The target is the medium/long-chain acyl-CoA thioesterase YigI: MPEFAEFTPKDADFAERVRASFARQTVMDLIGARLGRVAPGEVEIELPFRPDLCQQHGFFHAGVTSTIADSAAGYAGYSLFAADSSVLTVEFKINLLAPADGELLRAVGRVVKPGRTLTVTEAEVSVVKNGRAKPCARLSQTLMCLAGRPDIPEAG

The starting design is a helical minibinder of 66 residues: SYAPIFELLDAAAAAVRDSGGDPEEVFRRVHKRYVEAAKGKDPGMAKLLLEDEDDLLETVEHRLRQ

Predicted structure:
Amino acid sequence: MPEFAEFTPKDADFAERVRASFARQTVMDLIGARLGRVAPGEVEIELPFRPDLCQQHGFFHAGVTSTIADSAAGYAGYSLFAADSSVLTVEFKINLLAPADGELLRAVGRVVKPGRTLTVTEAEVSVVKNGRAKPCARLSQTLMCLAGRPDIPEAG
Amino acid sequence: SYAPIFELLDAAAAAVRDSGGDPEEVFRRVHKRYVEAAKGKDPGMAKLLLEDEDDLLETVEHRLRQ
Repeated sequence: MPEFAEFTPKDADFAERVRASFARQTVMDLIGARLGRVAPGEVEIELPFRPDLCQQHGFFHAGVTSTIADSAAGYAGYSLFAADSSVLTVEFKINLLAPADGELLRAVGRVVKPGRTLTVTEAEVSVVKNGRAKPCARLSQTLMCLAGRPDIPEAG
Repeated sequence: SYAPIFELLDAAAAAVRDSGGDPEEVFRRVHKRYVEAAKGKDPGMAKLLLEDEDDLLETVEHRLRQ
């Protein structure tokens, strides 16, 4: 059983900030991704299957898998940042562990190590087929908190 | 620019891999070099590197486990 990390967000409105940021990512509309659970240090993104999201064998393309994993891990970290902060992805590595063969991808991002400037996060992507979820990718990510640089700059 | 943070992380990880030495000891030598290079040219960066030393070390250690 995975051990739940309990985090206290710096900003009570963290979920609204995550939702607003997700809504501004036009790529999510393009691929049809949806934001799921938003909790402190844990964010879920789902992607329903469409034939135009596929690689040459009819499975989800690794690019869309990577897109939702990157954002789920990023928002997990962002959910713990102060309201006047934004996020910069320093790096990520994704391992594609199994074919993404199914009706839905589900990425769950989690904070591994919070920090003042750098936060380490991870995401696990599962593919759902016939009601069963199987892991198909794992991502590790390092984020930088840009304190004092809000996601939407104030009018100057 | 945030480039010095990325450069420090890369340099420290590479130095640990190349030496096989204690990651903390190697990191602190590389970190000191980057702090000194930032002083006078980018005081904000030098301050950030000093304030975040432990977080930067933990990030390097995490990279080495990947």

The site on YigI is a patch of β-strands bordered by loops. The strands carry hydrophobic residues, including Leu88, Val90, Leu118, Val120, Met144 and Leu146, along with the charged Glu91 and Lys113. One loop runs from Pro114 to Thr117. Nothing here is measured in the lab: structures and binding effects alike are computed predictions. Each mutant is built from, and compared with, the best design so far, called the parent.

## Mutant 1: E51D/R63A

On the binder's third helix, Glu51 is shortened and Arg63 is cut back to alanine. Their original contacts are unknown, because the starting design cannot be placed reliably on the target. The predicted outcome for binding is a decline. The mutant's placement is also uncertain, so no contact explains the loss.

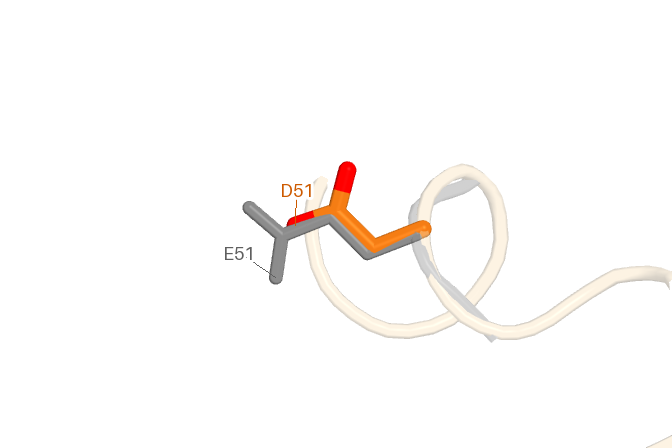
E51D, with the old binder laid onto the new pose and no target residue near enough to draw; close-ups show old side chains in gray, new ones in orange and target residues in blue. Dashes in these pictures mark polar contacts in a single prediction; the text goes by what most predictions agree on, which may be fewer bonds.

## Mutant 2: D55H

Binder Asp55, on helix 3 with no established partners yet, becomes histidine. The mutant's predicted affinity is lower than the parent's. A small acid has become a larger, mostly neutral ring, but without a dependable pose the cause stays open.

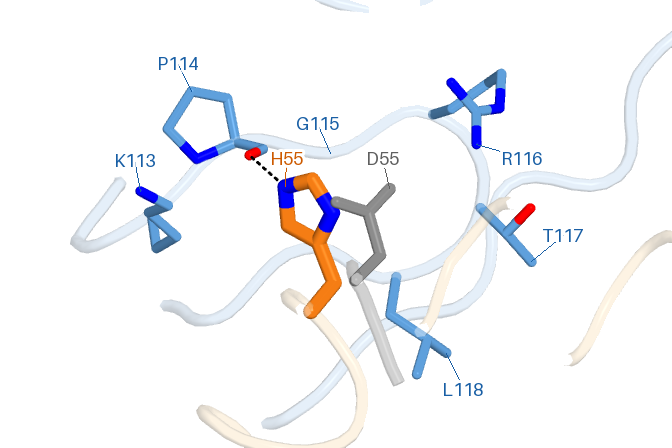
D55H beside target residues Lys113 through Leu118.

## Mutant 3: D52R

This change reverses the charge of binder Asp52, another helix 3 residue whose contacts are unresolved. The computed effect is unfavorable for binding. Arg52 cannot be located with confidence either, which leaves the result unexplained.

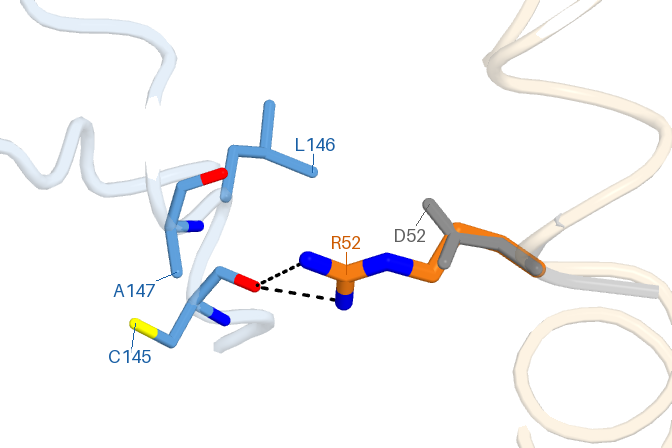
D52R, with the old binder laid onto the new pose, near target Cys145, Leu146 and Ala147.

## Mutant 4: T59E

Binder Thr59, also on helix 3 and without known contacts, becomes a longer, negatively charged glutamate. The modelled result is a decline in binding. Again there is no trustworthy complex to interpret, and the starting design remains the parent.

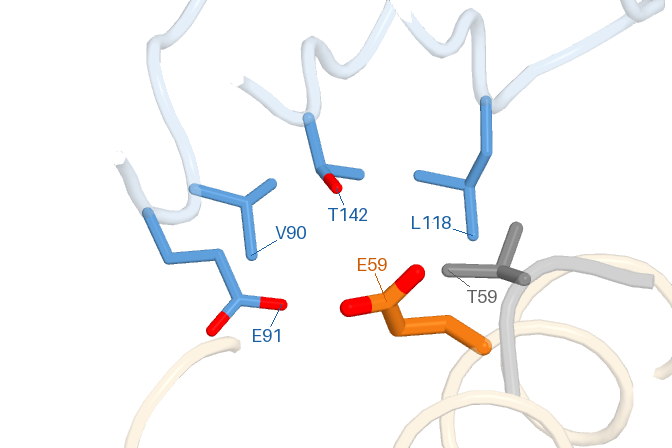
T59E with target Val90, Glu91, Leu118 and Thr142.

## Mutant 5: H62V

Near the end of helix 3, binder His62, whose partners are likewise unknown, becomes valine. Predicted affinity is higher than the parent's. The binder now has a well-defined pose, with Val62 resting against target Lys113 and Val120. A compact hydrophobic group probably suits Val120 and the hydrocarbon stem of the lysine better than a polar ring does. H62V is carried forward.

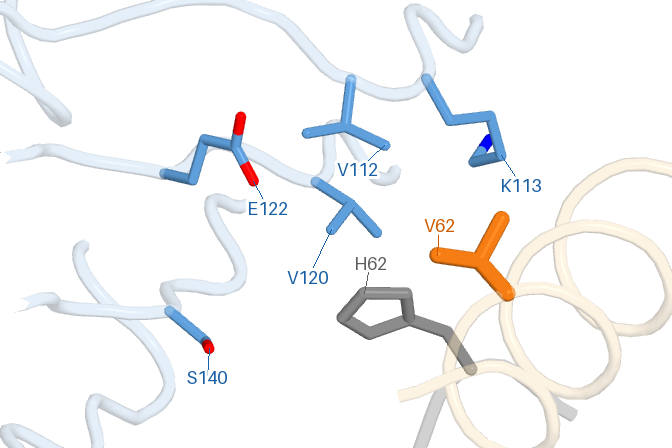
H62V among target Val112, Lys113, Val120, Glu122 and Ser140.

## Mutant 6: E51D/D55E

Two acids on helix 3 swap lengths. In the parent, binder Glu51 only grazes target Arg116. Binder Asp55 forms a salt bridge with target Lys113, lies against Gly115 and hydrogen-bonds to the backbone of Thr117 and Leu118. The predicted effect on binding is unfavorable.

Asp51 still just brushes Arg116. Glu55 keeps the old interactions, adds a hydrogen bond to the Arg116 backbone and packs along Arg116 to Leu118, so the contacts do not account for the decline. The longer side chain may fit with some strain, but neither change can be singled out.

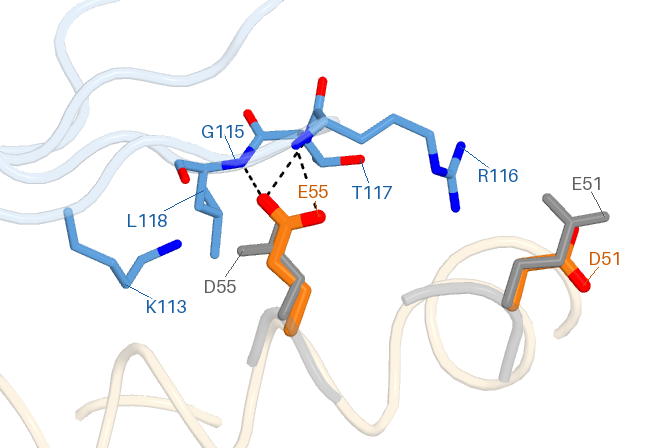
E51D/D55E with target Lys113 and Gly115 through Leu118.

## Mutant 7: F6Y/T59L

Binder Phe6, on helix 1 against target Val90, gains a hydroxyl. Binder Thr59, which hydrogen-bonds to target Lys113 and touches Leu118, becomes leucine. The predicted outcome is a large decline in binding, and the pose becomes uncertain. Leucine cannot supply threonine's hydrogen bond, and tyrosine may push a polar group into a greasy contact. Either or both could be responsible.

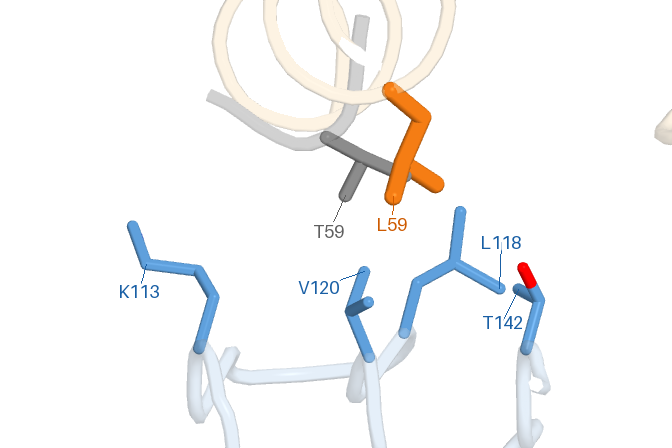
T59L with target Lys113, Leu118, Val120 and Thr142.

## Mutant 8: A37K

Binder Ala37, on helix 2 and without a lasting target contact, becomes lysine. Computed affinity is about the same as the parent's. The lysine finds no steady partner either, which likely explains why the added charge matters so little. The change is not kept.

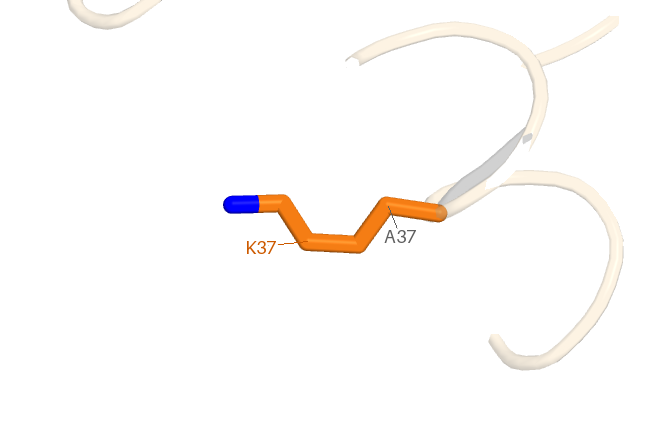
A37K, with no target residue close enough to show.

## Mutant 9: E58K/V62I

On helix 3, binder Glu58 leans on target Lys113, and binder Val62 touches both Lys113 and Val120. They become lysine and isoleucine. The modelled effect is unfavorable for binding.

Both new residues keep those contacts, but two hydrogen bonds disappear elsewhere: binder Asp55 to the target Thr117 backbone, and binder Thr59 to Lys113. A positive charge beside Lys113, extra bulk at position 62, or both may disturb the neighboring polar network.

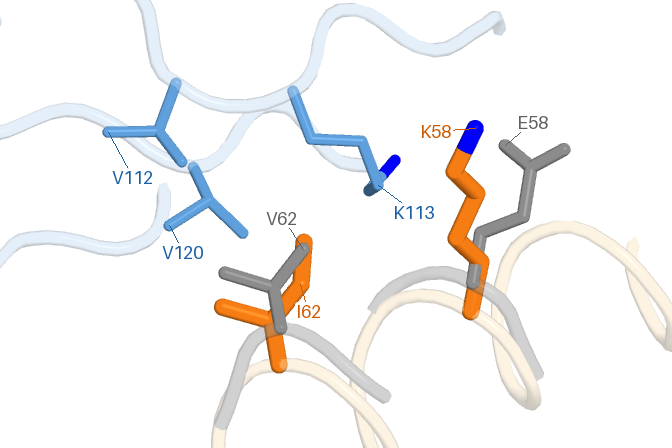
E58K/V62I with target Val112, Lys113 and Val120.

## Mutant 10: E61L

Binder Glu61 sits on helix 3 without consistently touching the target, and here becomes leucine. The predicted outcome is essentially no change in binding. Leu61 also makes no steady contact, so its hydrophobic surface presumably has nothing to pair with. The parent stays as it is.

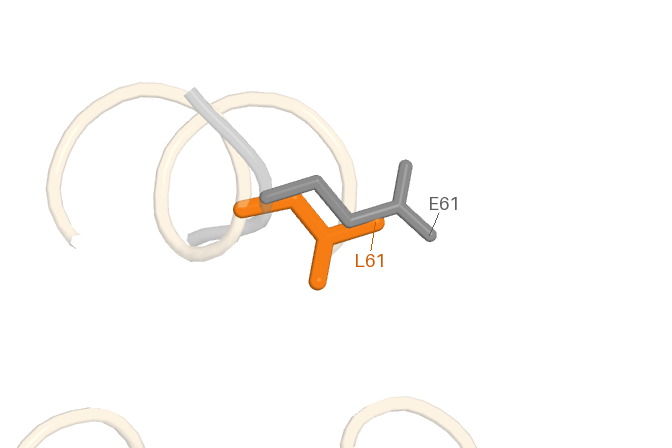
E61L, with no target residue within drawing range.

## Mutant 11: R63M

Binder Arg63, which forms a salt bridge with target Glu91, becomes methionine. Expected affinity is lower than the parent's, and the binder no longer has a reliable placement. Methionine is long but uncharged, so loss of the salt bridge is the likely cause.

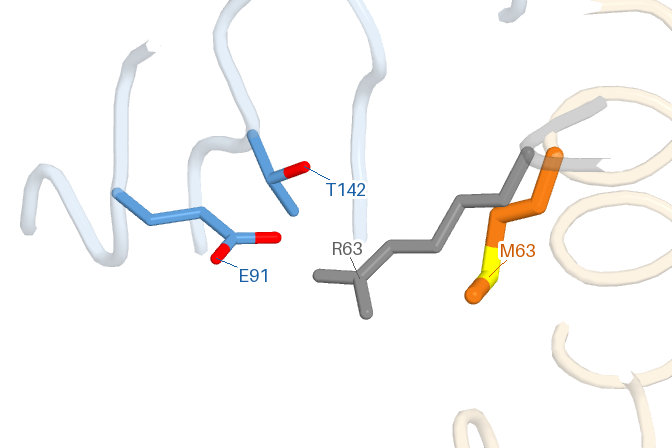
R63M near target Glu91 and Thr142.

## Mutant 12: D55H

Histidine is tried again at binder position 55, now in a parent where Asp55 pairs with target Lys113, touches Gly115 and bonds to the backbone of Thr117 and Leu118. The predicted effect on binding is strongly unfavorable, with no dependable pose remaining. A carboxylate can accept hydrogen bonds from backbone amides while also pairing with a lysine. Histidine probably cannot do both jobs in that space.

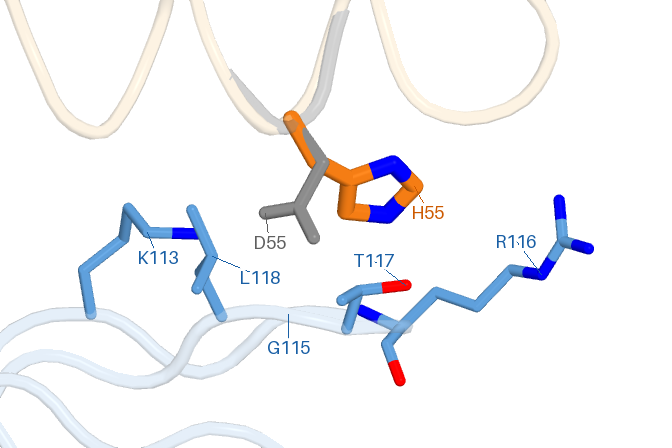
D55H laid onto the parent's pose, with target Lys113 and Gly115 through Leu118.

## Mutant 13: T59F

Phenylalanine replaces binder Thr59, the hydrogen-bond partner of target Lys113 and neighbor of Leu118. The computed result is a steep decline in binding, and the pose is no longer well defined. The ring removes the hydroxyl and needs much more room. Together with the mutants containing glutamate or leucine here, this suggests a position suited to a small, polar side chain.

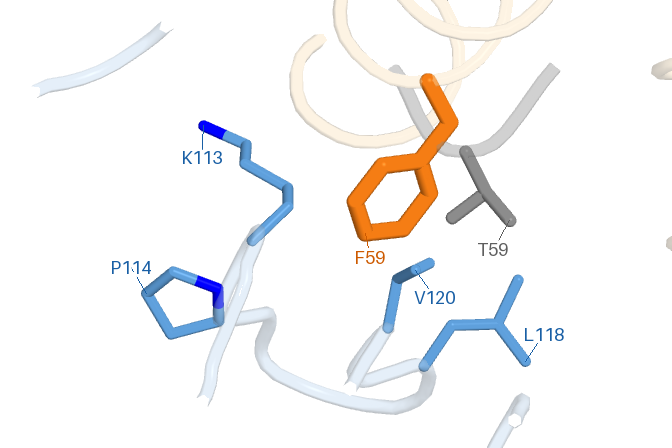
T59F with target Lys113, Pro114, Leu118 and Val120.

## Mutant 14: L56I

Binder Leu56, on helix 3 and only in glancing contact with target Leu118, becomes its isomer isoleucine. Predicted affinity is far higher than the parent's. Ile56 now packs against Leu118. The two side chains are equal in size, so shape is the likely reason: isoleucine branches closer to the backbone, which may put its bulk where Leu118 can meet it. L56I joins H62V in the parent.

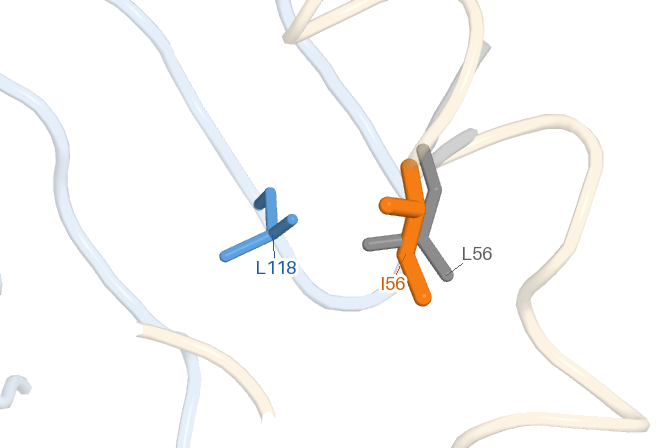
L56I beside target Leu118.

## Mutant 15: E61L/R63K

Binder Glu61, still without a steady contact, becomes leucine, while binder Arg63, paired with target Glu91, becomes lysine. The modelled effect is favorable for binding.

Leu61 gains no lasting contact, and Lys63 keeps the salt bridge. E61L alone is neutral in the earlier parent, which hints at R63K as the source, although that change is never tested alone. Lysine may fit better beside Glu91, but the contacts show no clear reason for the gain. Both changes are carried forward.

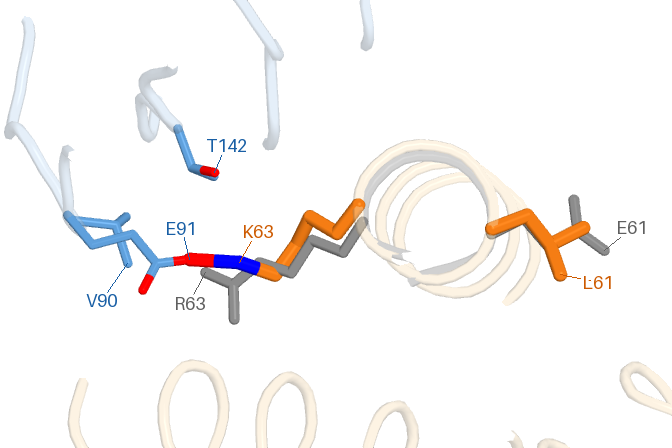
E61L/R63K with target Val90, Glu91 and Thr142.

## Mutant 16: S19T

Binder Ser19, on helix 1 with no persistent target contact, becomes threonine. The predicted outcome is no appreciable change in binding. Thr19 does not engage the target either, so the extra methyl group probably has little to act on. The change is not kept.

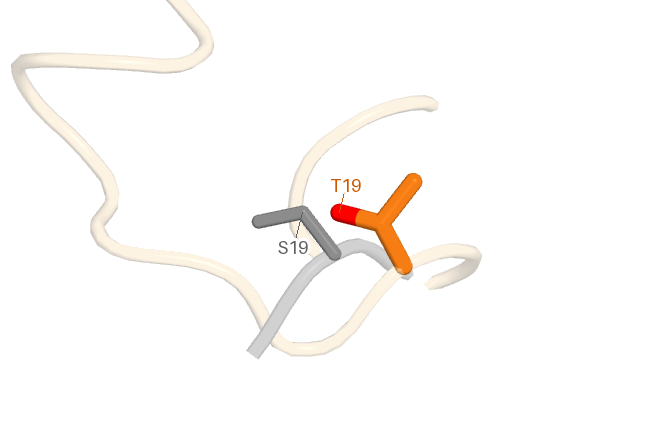
S19T, with no target residue nearby to draw.

## What this target wants

The best design is mutant 15, which carries L56I/E61L/H62V/R63K and is predicted to bind far better than the start, with a confidently modelled interface.

Its sequence is: SYAPIFELLDAAAAAVRDSGGDPEEVFRRVHKRYVEAAKGKDPGMAKLLLEDEDDILETVLVKLRQ

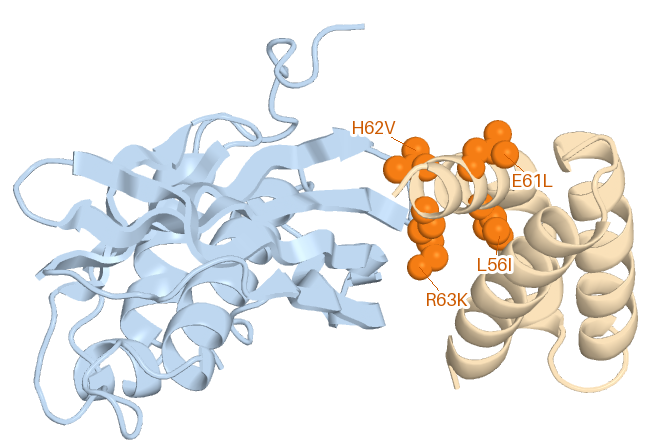
The whole final complex, with the target in pale blue, the binder in pale orange and side chains that differ from the start as orange spheres.

The predictions favor a binder whose third helix combines hydrophobic packing with a polar network around target Lys113. Binder position 55 suits a short acid that pairs with Lys113 and bonds to the backbone of target Thr117 and Leu118. Position 59 suits a small hydroxyl-bearing residue, and binder Glu58 rests against the same lysine. For packing, the favored choices are β-branched: isoleucine at 56 against target Leu118, and valine at 62 against Lys113 and Val120. Charge pairs flank this core, with binder Lys63 meeting target Glu91, and binder Glu51 and Asp52 meeting target Arg116.

On helix 1, binder Tyr2, Ile5, Phe6 and Leu9 cover the target's Leu88, Val90, Leu118, Met144 and Leu146 with aromatic and aliphatic side chains, though the mutants hardly probe this face. Binder Asp10 lies close to the like-charged target Glu91, a possible repulsion that remains untested.

The predictions argue against histidine at 55 or 62, larger side chains at 59, a positive charge at 52 and an uncharged residue at 63. Single changes outside the contact surface do little. Within it, the predictions favor keeping the charge pairs and hydrogen bonds while fitting compact hydrophobic side chains to the target's strands.